Client: The target is a DNA-binding MarR family transcriptional regulator from Catenuloplanes: MTSADEISDTLGHLHQVLRRAATRRDGERLPDAQVEVLRLVERQPGIRVRDAAEALRTAPNTVSTLVGDLANAGLIARERSPENRREVRLTLTDEARRRIDAYQLRRRALVADALDRLGDDARDRIAAAVPDLRRLVQLLTDGPRHGRAADSRGERAANPQEERVASPREERAASPQRETAMPPRGTGTAP

The starting minibinder is: MSRAELLYKIFDVLKVIAWVIRRKDRKRRRKKGLPPSPEIEEFYIEMKKLYDEAWEAYIREKNR

Predicted structure:
């Protein structure tokens, strides 16, 4: 018996298992709030602190504190914007990039091993579901309506969400984003 | 559970699975001198994109 609840529970459990298995538990774990900042900066290199605060719905002074902690840990670099000297722009350091890459590599290895152990027939059935999964994703993105109106239906201002999502990362497909990664070594600059 | 949290978890899993399937397909096709599968490449790109959007929505909801 397969139901929407069973599928959702299974996917949620897989997510939890992958995160736990790929994260080292030897005291190198970053606080969740710091991981969220790192993830955002990975996705939007050069993001300003105020824009990060809005994206995270977090007070700007709280974001500044998190950024300070991450900078002290060697995971974020802060740079002044030439266009707006009062604005600090955030980028990941090489160390943060390395930690994110290692986390993603561990996740991929776990999935690859599990798929291999399932056997060719099961793996082929999962691969054959790719078109249906793409269709499901499209349906979930569009939602239960046709005009994604904010206030009124039937007449809608164009909101090209796809352009925003189609920013530079897509063309590089060979380098999966490690934006979900919590760098396992970031739970303290002073190990 | 919020819809954003559900979507984030779904796309996170699908992104990893898509990456693995894509890697295996690229390896197999390279041995045969074939270009990557457009269907699998597009699916992987789309999963990354949707994961990113769902993650941002989830974080915004969580931090309210």
């Amino acid at each position: 018996m397969t139901s929407a609840d069973e599928i959702s529970d299974t996917l949620g459990h897989l997510h939890q298992v992958l995160r736990r298995a790929a994260t080292r538990r030897d005291g190198e774990r970053l606080p969740d709030a710091q991981v969220e900042v790192l993830r955002l900066v990975e996705r939007q290199p050069g993001i300003r602190v105020r824009d990060a605060a809005e994206a995270l719905r977090t007070a700007p002074n709280t974001v500044s504190t998190l950024v300070g902690d991450l900078a002290n840990a060697g995971l974020i670099a802060r740079e002044r914007s030439p266009e707006n000297r009062r604005e600090v722009r955030l980028t990941l350091t090489d160390e943060a990039r390395r930690r994110i890459d290692a986390y993603q590599l561990r996740r991929r290895a776990l999935v690859a091993d599990a798929l291999d152990r399932l056997g060719d027939d099961a793996r082929d059935r999962i691969a054959a579901a790719v078109p249906d999964l793409r269709r499901l994703v499209q349906l979930l993105t569009d939602g239960p309506r046709h005009g994604r109106a904010a206030d009124s239906r039937g007449e809608r201002a164009a909101n090209p969400q796809e352009e925003r999502v189609a920013s530079p990362r897509e063309e590089r497909a060979a380098s999966p984003q490690r934006e979900t990664a919590m760098p396992p070594r970031g739970t303290g600059t002073a190990p | 559970m919020s819809r954003a949290e559900l979507l984030y978890k779904i796309f996170d899993v699908l992104k990893v699975i898509a990456w693995v399937i894509r890697r295996k397909d690229r390896k197999r096709r390279r041995k045969k001198g074939l270009p990557p599968s457009p269907e699998i490449e597009e699916f992987y790109i789309e999963m990354k994109k949707l994961y990113d959007e769902a993650w941002e929505a989830y974080i915004r909801e969580k931090n309210r």

Consultant: All the structures and binding effects we discuss are computed rather than measured.

Client: The first trial swaps the binder's Ile45 to Asn and Trp55 to Phe. Ile45 has no steady partner, while Trp55 rests against the target's Glu36, Arg39, Leu40 and Arg43. What consequence does this have for binding?

Consultant: Predicted binding becomes weaker, so the start remains the running best. The variant cannot be placed reliably on the target, leaving its contacts unknown. A smaller ring may cover that patch less well, but either swap could be responsible.

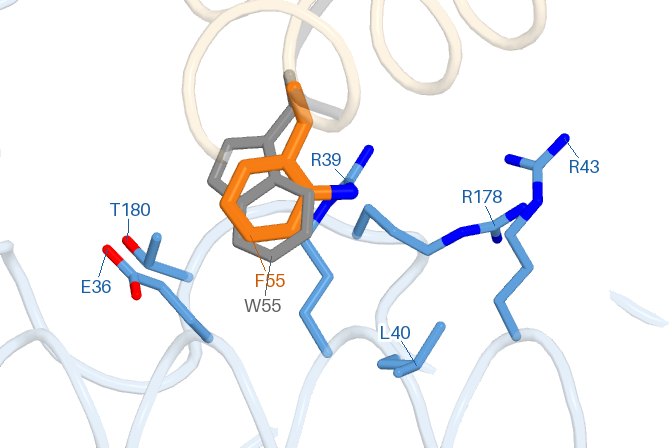
Trp55 to Phe near target Glu36, Arg39, Leu40 and Arg43, with the old side chain gray, the new one orange and target residues blue. These views use one predicted model apiece and draw its polar contacts as dashes; a bond that most other predictions lack is treated as absent in the text.

Client: Tyr51, in the binder's second helix, lies against target Arg39 and hydrogen-bonds to it. How's binding affected by Tyr51 to Glu?

Consultant: Very positively, the predictions say, and this becomes the running best. The binder shifts and Glu51 forms a salt bridge with Arg39. A negative charge probably suits that arginine better than a neutral ring does, despite the target's Glu179 nearby.

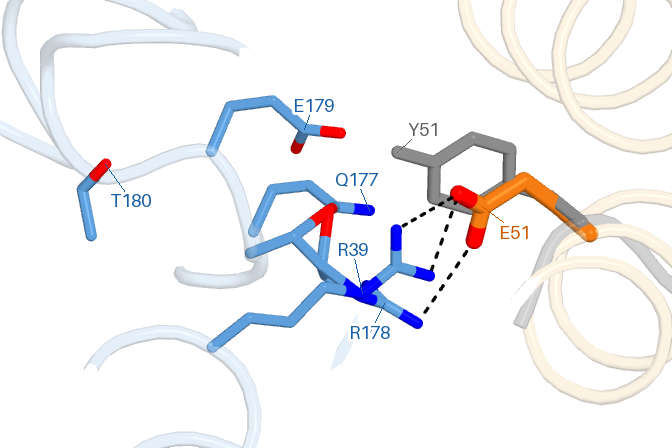
Tyr51 to Glu, with target Arg39 and Glu179.

Client: Binder Arg3 hydrogen-bonds to the backbone of target Leu140, and Glu51 has its salt bridge. How would you characterise the impact of Arg3 to Asn plus Glu51 to Trp?

Consultant: The modelled bound state is greatly destabilised, so Arg3 and Glu51 stay. No dependable arrangement emerges. Losing the charge pair with Arg39 is a plausible cause, though the swap at position 3 may contribute.

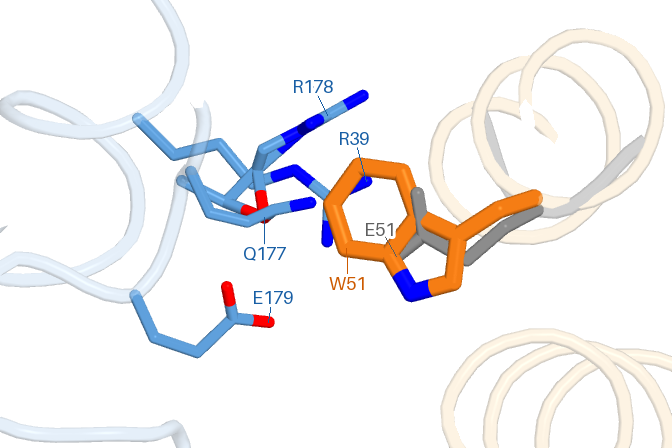
Glu51 to Trp, overlaid on the earlier design's pose, with target Arg39 and Glu179.

Client: Lys49, in the binder's second helix, makes no lasting target contact. With Lys49 to Arg, does the binder become less sticky?

Consultant: No, it is predicted to be about equally sticky, and Lys49 stays. Arginine keeps the charge and likewise finds no partner. Binder Ile10 slips off target Ser8, apparently at little cost.

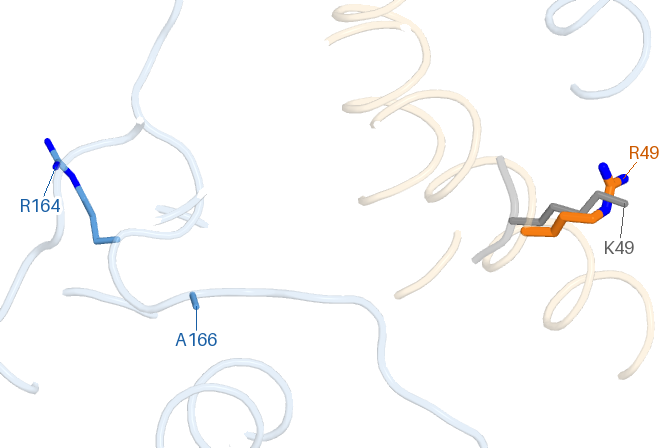
Lys49 to Arg, with target Arg164 and Ala166.

Client: Met1, at the binder's tip, also lacks a steady contact. What's your verdict on Met1 to Ser: a help, a hindrance or neither?

Consultant: Neither, really, by prediction, so it isn't kept. Ser1 remains unengaged. Elsewhere, binder Tyr44 gains a hydrogen bond to target Glu179, while Ile10 again leaves Ser8.

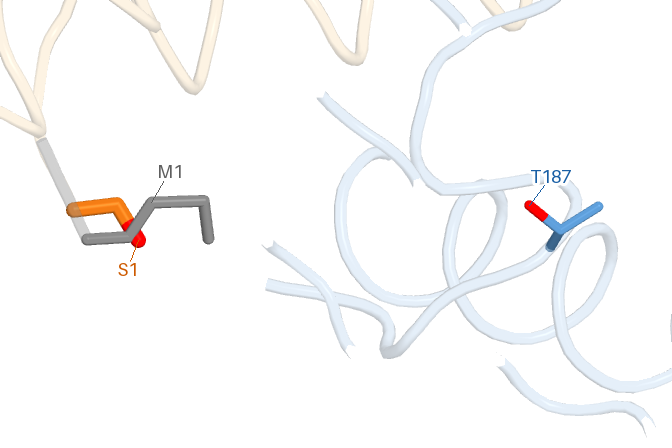
Met1 to Ser, with target Thr187.

Client: Binder Glu5 and Glu53, one on each helix, have no regular target partners. What follows from Glu5 to Asp with Glu53 to Asp?

Consultant: Computed binding is essentially unchanged, and the running best stands. The shorter acids preserve the charge and don't engage the target either, which may be why they are tolerated, although binder Asp52 stops packing against target Arg43.

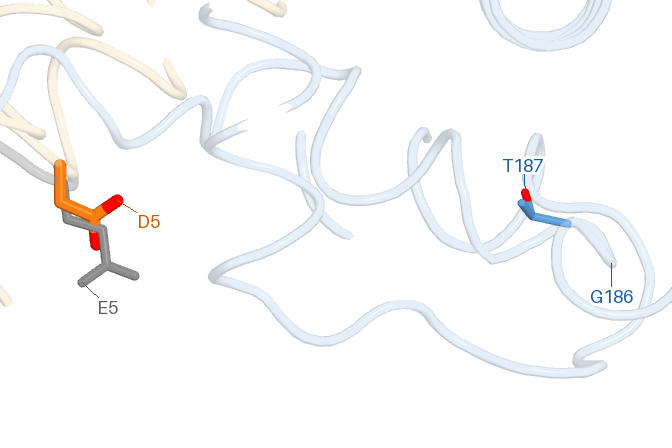
Glu5 to Asp, with target Gly186 and Thr187.

Client: Back at the binder's unpartnered Lys49, how's binding affected by Lys49 to Val?

Consultant: Very negatively, in the model, so the swap is dropped. Val49 has no steady contact either. Ile10 and Asp52 lose their packing against target Ser8 and Arg43, but each loss also appears in a neutral trial, so contacts don't readily explain this. Valine branches close to the backbone and may suit the helix less than lysine or arginine does.

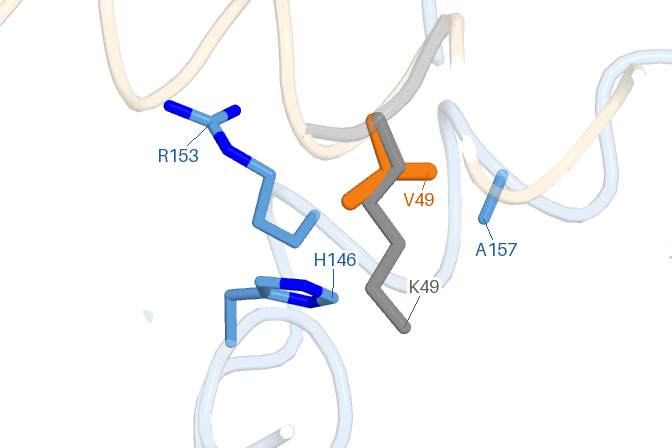
Lys49 to Val, with the old binder overlaid on the new pose, near target His146, Arg153 and Ala157.

Client: Val20, in the binder's first helix, nestles among target Arg108, Val111, Ala112 and Leu115, while Trp55 covers Glu36, Arg39 and Arg43. What do Val20 to Trp and Trp55 to Arg do to the bound state?

Consultant: It is predicted to be strongly destabilised, and neither is kept. Trp20 reaches target Arg123 and hydrogen-bonds to Asp116, but leaves Arg108 and Val111, and other first-helix contacts loosen. Arg55 pairs with Glu36 yet puts positive charge beside Arg39. Crowding at 20, repulsion at 55, or both could account for it.

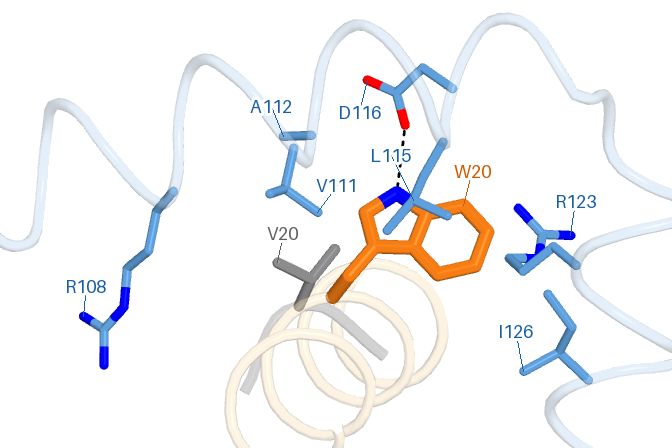
Val20 to Trp, with target Arg108, Val111, Ala112, Leu115, Asp116 and Arg123.

Client: The binder's Lys49 still has no partner on the target. With Lys49 to Glu, does the binder become less sticky?

Consultant: No, its expected stickiness is about equal, so lysine remains. Glu49 makes no steady contact, though binder Leu50 now meets target Val137 and Ile10 leaves Ser8. Since either charge is tolerated here, valine's trouble probably lies in its shape or greasiness.

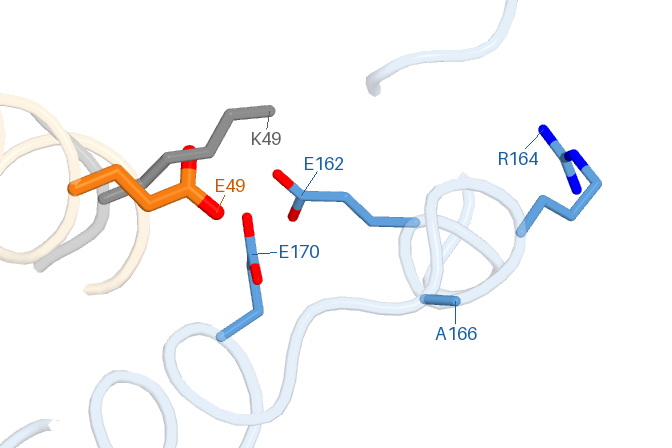
Lys49 to Glu, with target Glu162, Arg164, Ala166 and Glu170.

Client: On the binder's first helix, Leu7 touches target Leu140, and Leu14 touches target Leu11. Is Leu7 to Gln with Leu14 to Met a help, a hindrance or neither?

Consultant: A hindrance to predicted binding, so both leucines stay. Gln7 hydrogen-bonds to the backbone of Leu140 instead of packing against it, and Met14 moves over to target Leu133. Giving up leucine-to-leucine packing is a likely cost, but the swaps can't be judged separately.

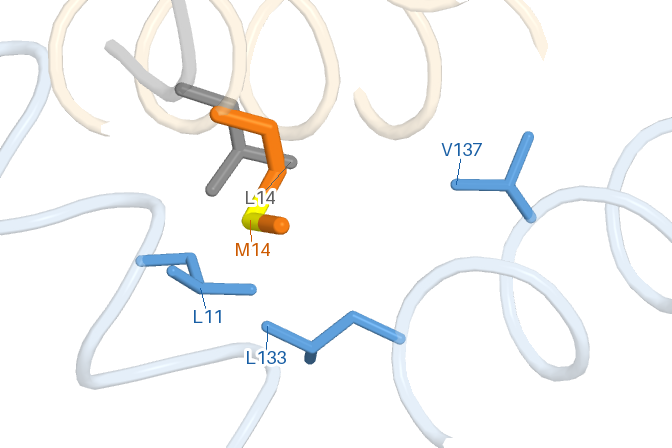
Leu14 to Met, with target Leu11, Leu133 and Val137.

Client: Binder Glu5 is unengaged, and Tyr8 only grazes target His15 and Arg39. What consequence do Glu5 to Leu and Tyr8 to Met have?

Consultant: Modelled binding becomes weaker, and the running best is unchanged. Neither new side chain holds on to the target. Binder Leu50 and Trp55 actually gain packing, against target Val137 and Leu56 respectively, so the contacts leave the decline unexplained.

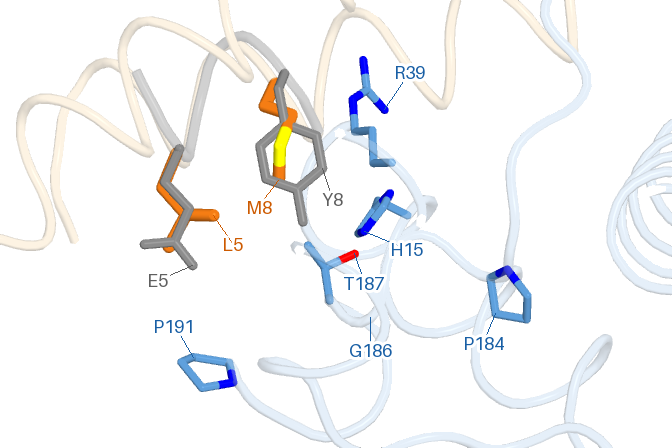
Tyr8 to Met and Glu5 to Leu, with target His15, Arg39, Pro184 and Thr187.

Client: Binder Arg28 brushes target Asp124, while Asp52 forms salt bridges with target Arg39 and Arg43. How's binding affected by Arg28 to Tyr and Asp52 to Glu?

Consultant: Negatively, by a large computed margin, so both are discarded. Tyr28 finds no partner and Glu52 keeps both bridges, so there is no obvious explanation in the contacts. The longer acid might fit less comfortably, or Arg28 might matter to the binder's own structure.

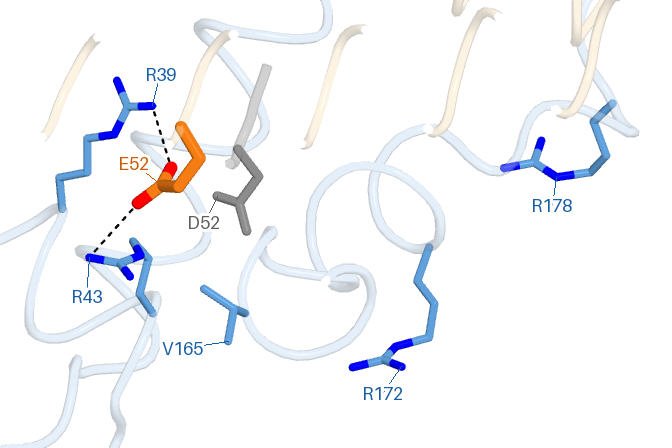
Asp52 to Glu, with target Arg39 and Arg43.

Client: Binder Lys15 just reaches target Gln177, and Trp55 lies across Glu36, Arg39 and Arg43. How would you characterise Lys15 to Glu together with Trp55 to Phe?

Consultant: The bound state is sharply destabilised in the prediction, and neither swap carries forward. Glu15 gains a salt bridge to target Arg108, while Phe55 keeps Glu36 and Arg39 but loses Arg43. Each trial replacing Trp55 has fared worse, suggesting its broad ring matters, although each includes another swap.

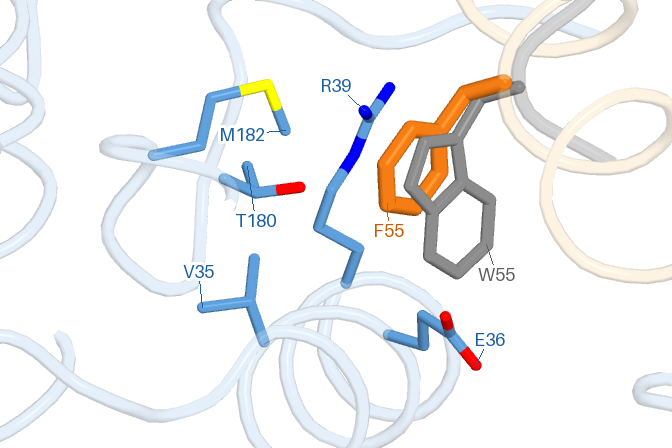
Trp55 to Phe, with the old binder overlaid on the new pose, near target Val35, Glu36 and Arg39.

Client: Binder Lys9 leans on target His15, and Lys48 on target Ala173. With Lys9 to His and Lys48 to Tyr, is the binder less sticky?

Consultant: No, about as sticky by prediction, so the lysines stay. His9 still touches His15 and adds a hydrogen bond, while Tyr48 only skims target Arg108 and Ala166. Binder Lys15 also ends up near the like charge of target Arg39. Small gains and losses may cancel.

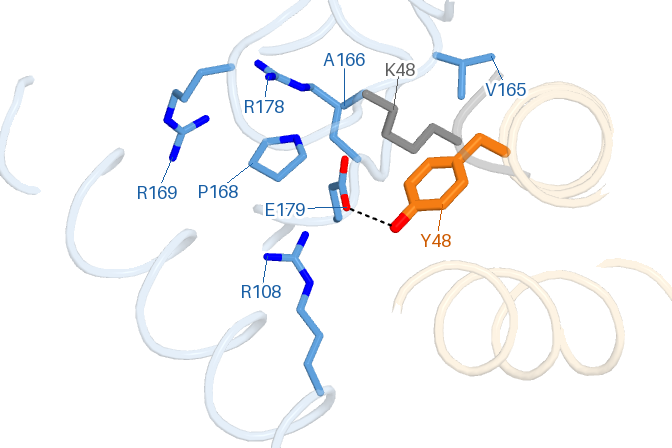
Lys48 to Tyr, with target Arg108 and Ala166.

Client: Ala4 and Ala54, on the binder's first and second helices, make no steady target contacts. Could you give me your verdict on Ala4 to Lys with Ala54 to Ser?

Consultant: A help to predicted binding, and both join Glu51 in the new running best. Neither engages the target directly, but the binder resettles. Its Arg60 gains hydrogen bonds to the backbone of target Glu54 and Ala55, and its Asn63 bonds to target Glu36, while Ile59 leaves target Leu56. The benefit seems indirect and can't be assigned to either swap alone.

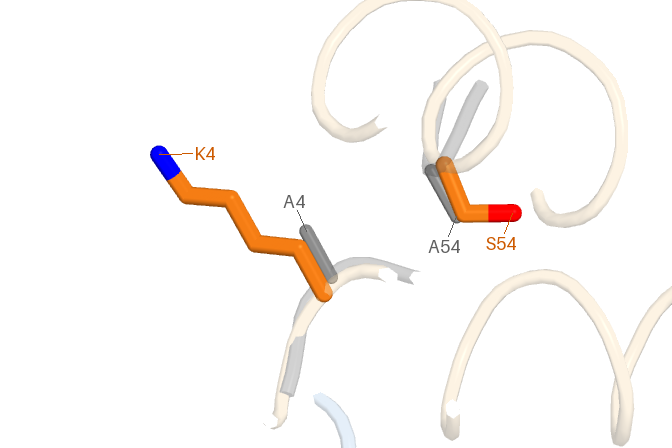
Ala4 to Lys and Ala54 to Ser, with no target residue near enough to draw.

Client: Besides those backbone bonds, binder Arg60 rests against target Arg57, despite their like charges, and hydrogen-bonds to it through its own backbone. What consequence does Arg60 to Gln have?

Consultant: Practically none for computed binding, so Arg60 stays. Gln60 keeps the bond to Ala55 and the packing against Arg57, but loses the other hydrogen bonds. Relief from charge repulsion may offset that loss.

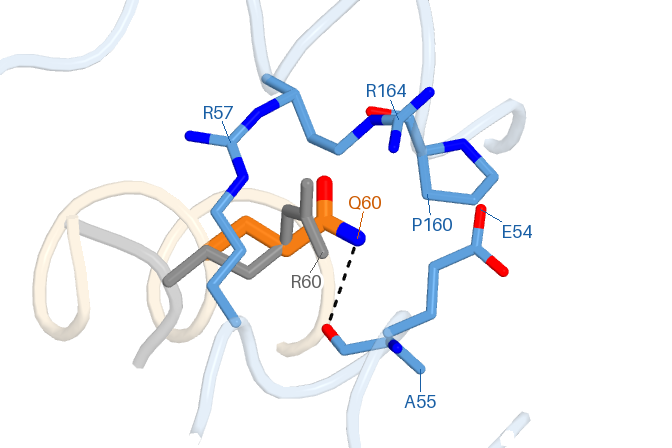
Arg60 to Gln, with target Glu54, Ala55 and Arg57.

Client: Which design comes out best overall?

Consultant: The one carrying Tyr51 to Glu, Ala4 to Lys and Ala54 to Ser. It is predicted to bind far better than the start, with a confidently modelled interface: MSRKELLYKIFDVLKVIAWVIRRKDRKRRRKKGLPPSPEIEEFYIEMKKLEDESWEAYIREKNR

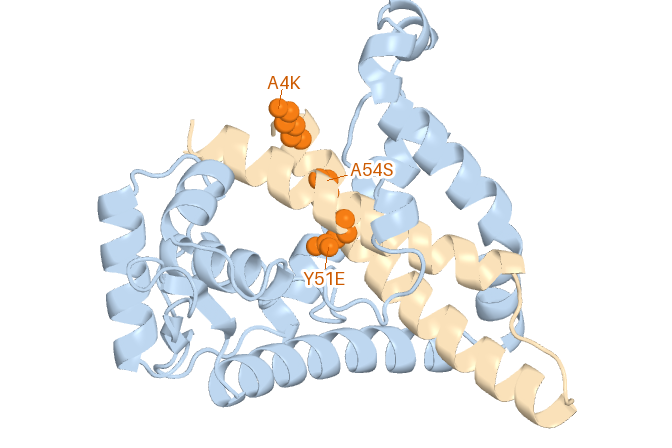
The whole final complex, with the target pale blue, the binder pale orange and side chains that differ from the start as orange spheres.

Client: So what does this target want from a binder?

Consultant: The predictions favor acidic side chains facing the target's Arg39 and Arg43. Binder Glu51 is the clearest case, being the only gain traced to a single swap, and Asp52 and Glu56 pair with the same patch. Beside them, a broad aromatic ring at 55 appears preferable to a smaller ring or a positive charge.

They also favor keeping the first helix's hydrophobic face: Leu7 against target Leu140, Ile10 and Leu14 against target Leu11, and compact Val16 and Val20 around target Val111. The binder's Phe11, Phe43 and Met47 add packing, and its Asp12, Lys24 and Glu46 form salt bridges with target Arg107, Asp116 and Arg134, though no trial tests those residues.

The clearest thing to avoid is valine at binder position 49, where long charged residues are tolerated. Bulk at 20 or 51, a polar residue at 7 and a longer acid at 52 are also suspect, with less certainty, since each predicted setback involves a pair of swaps.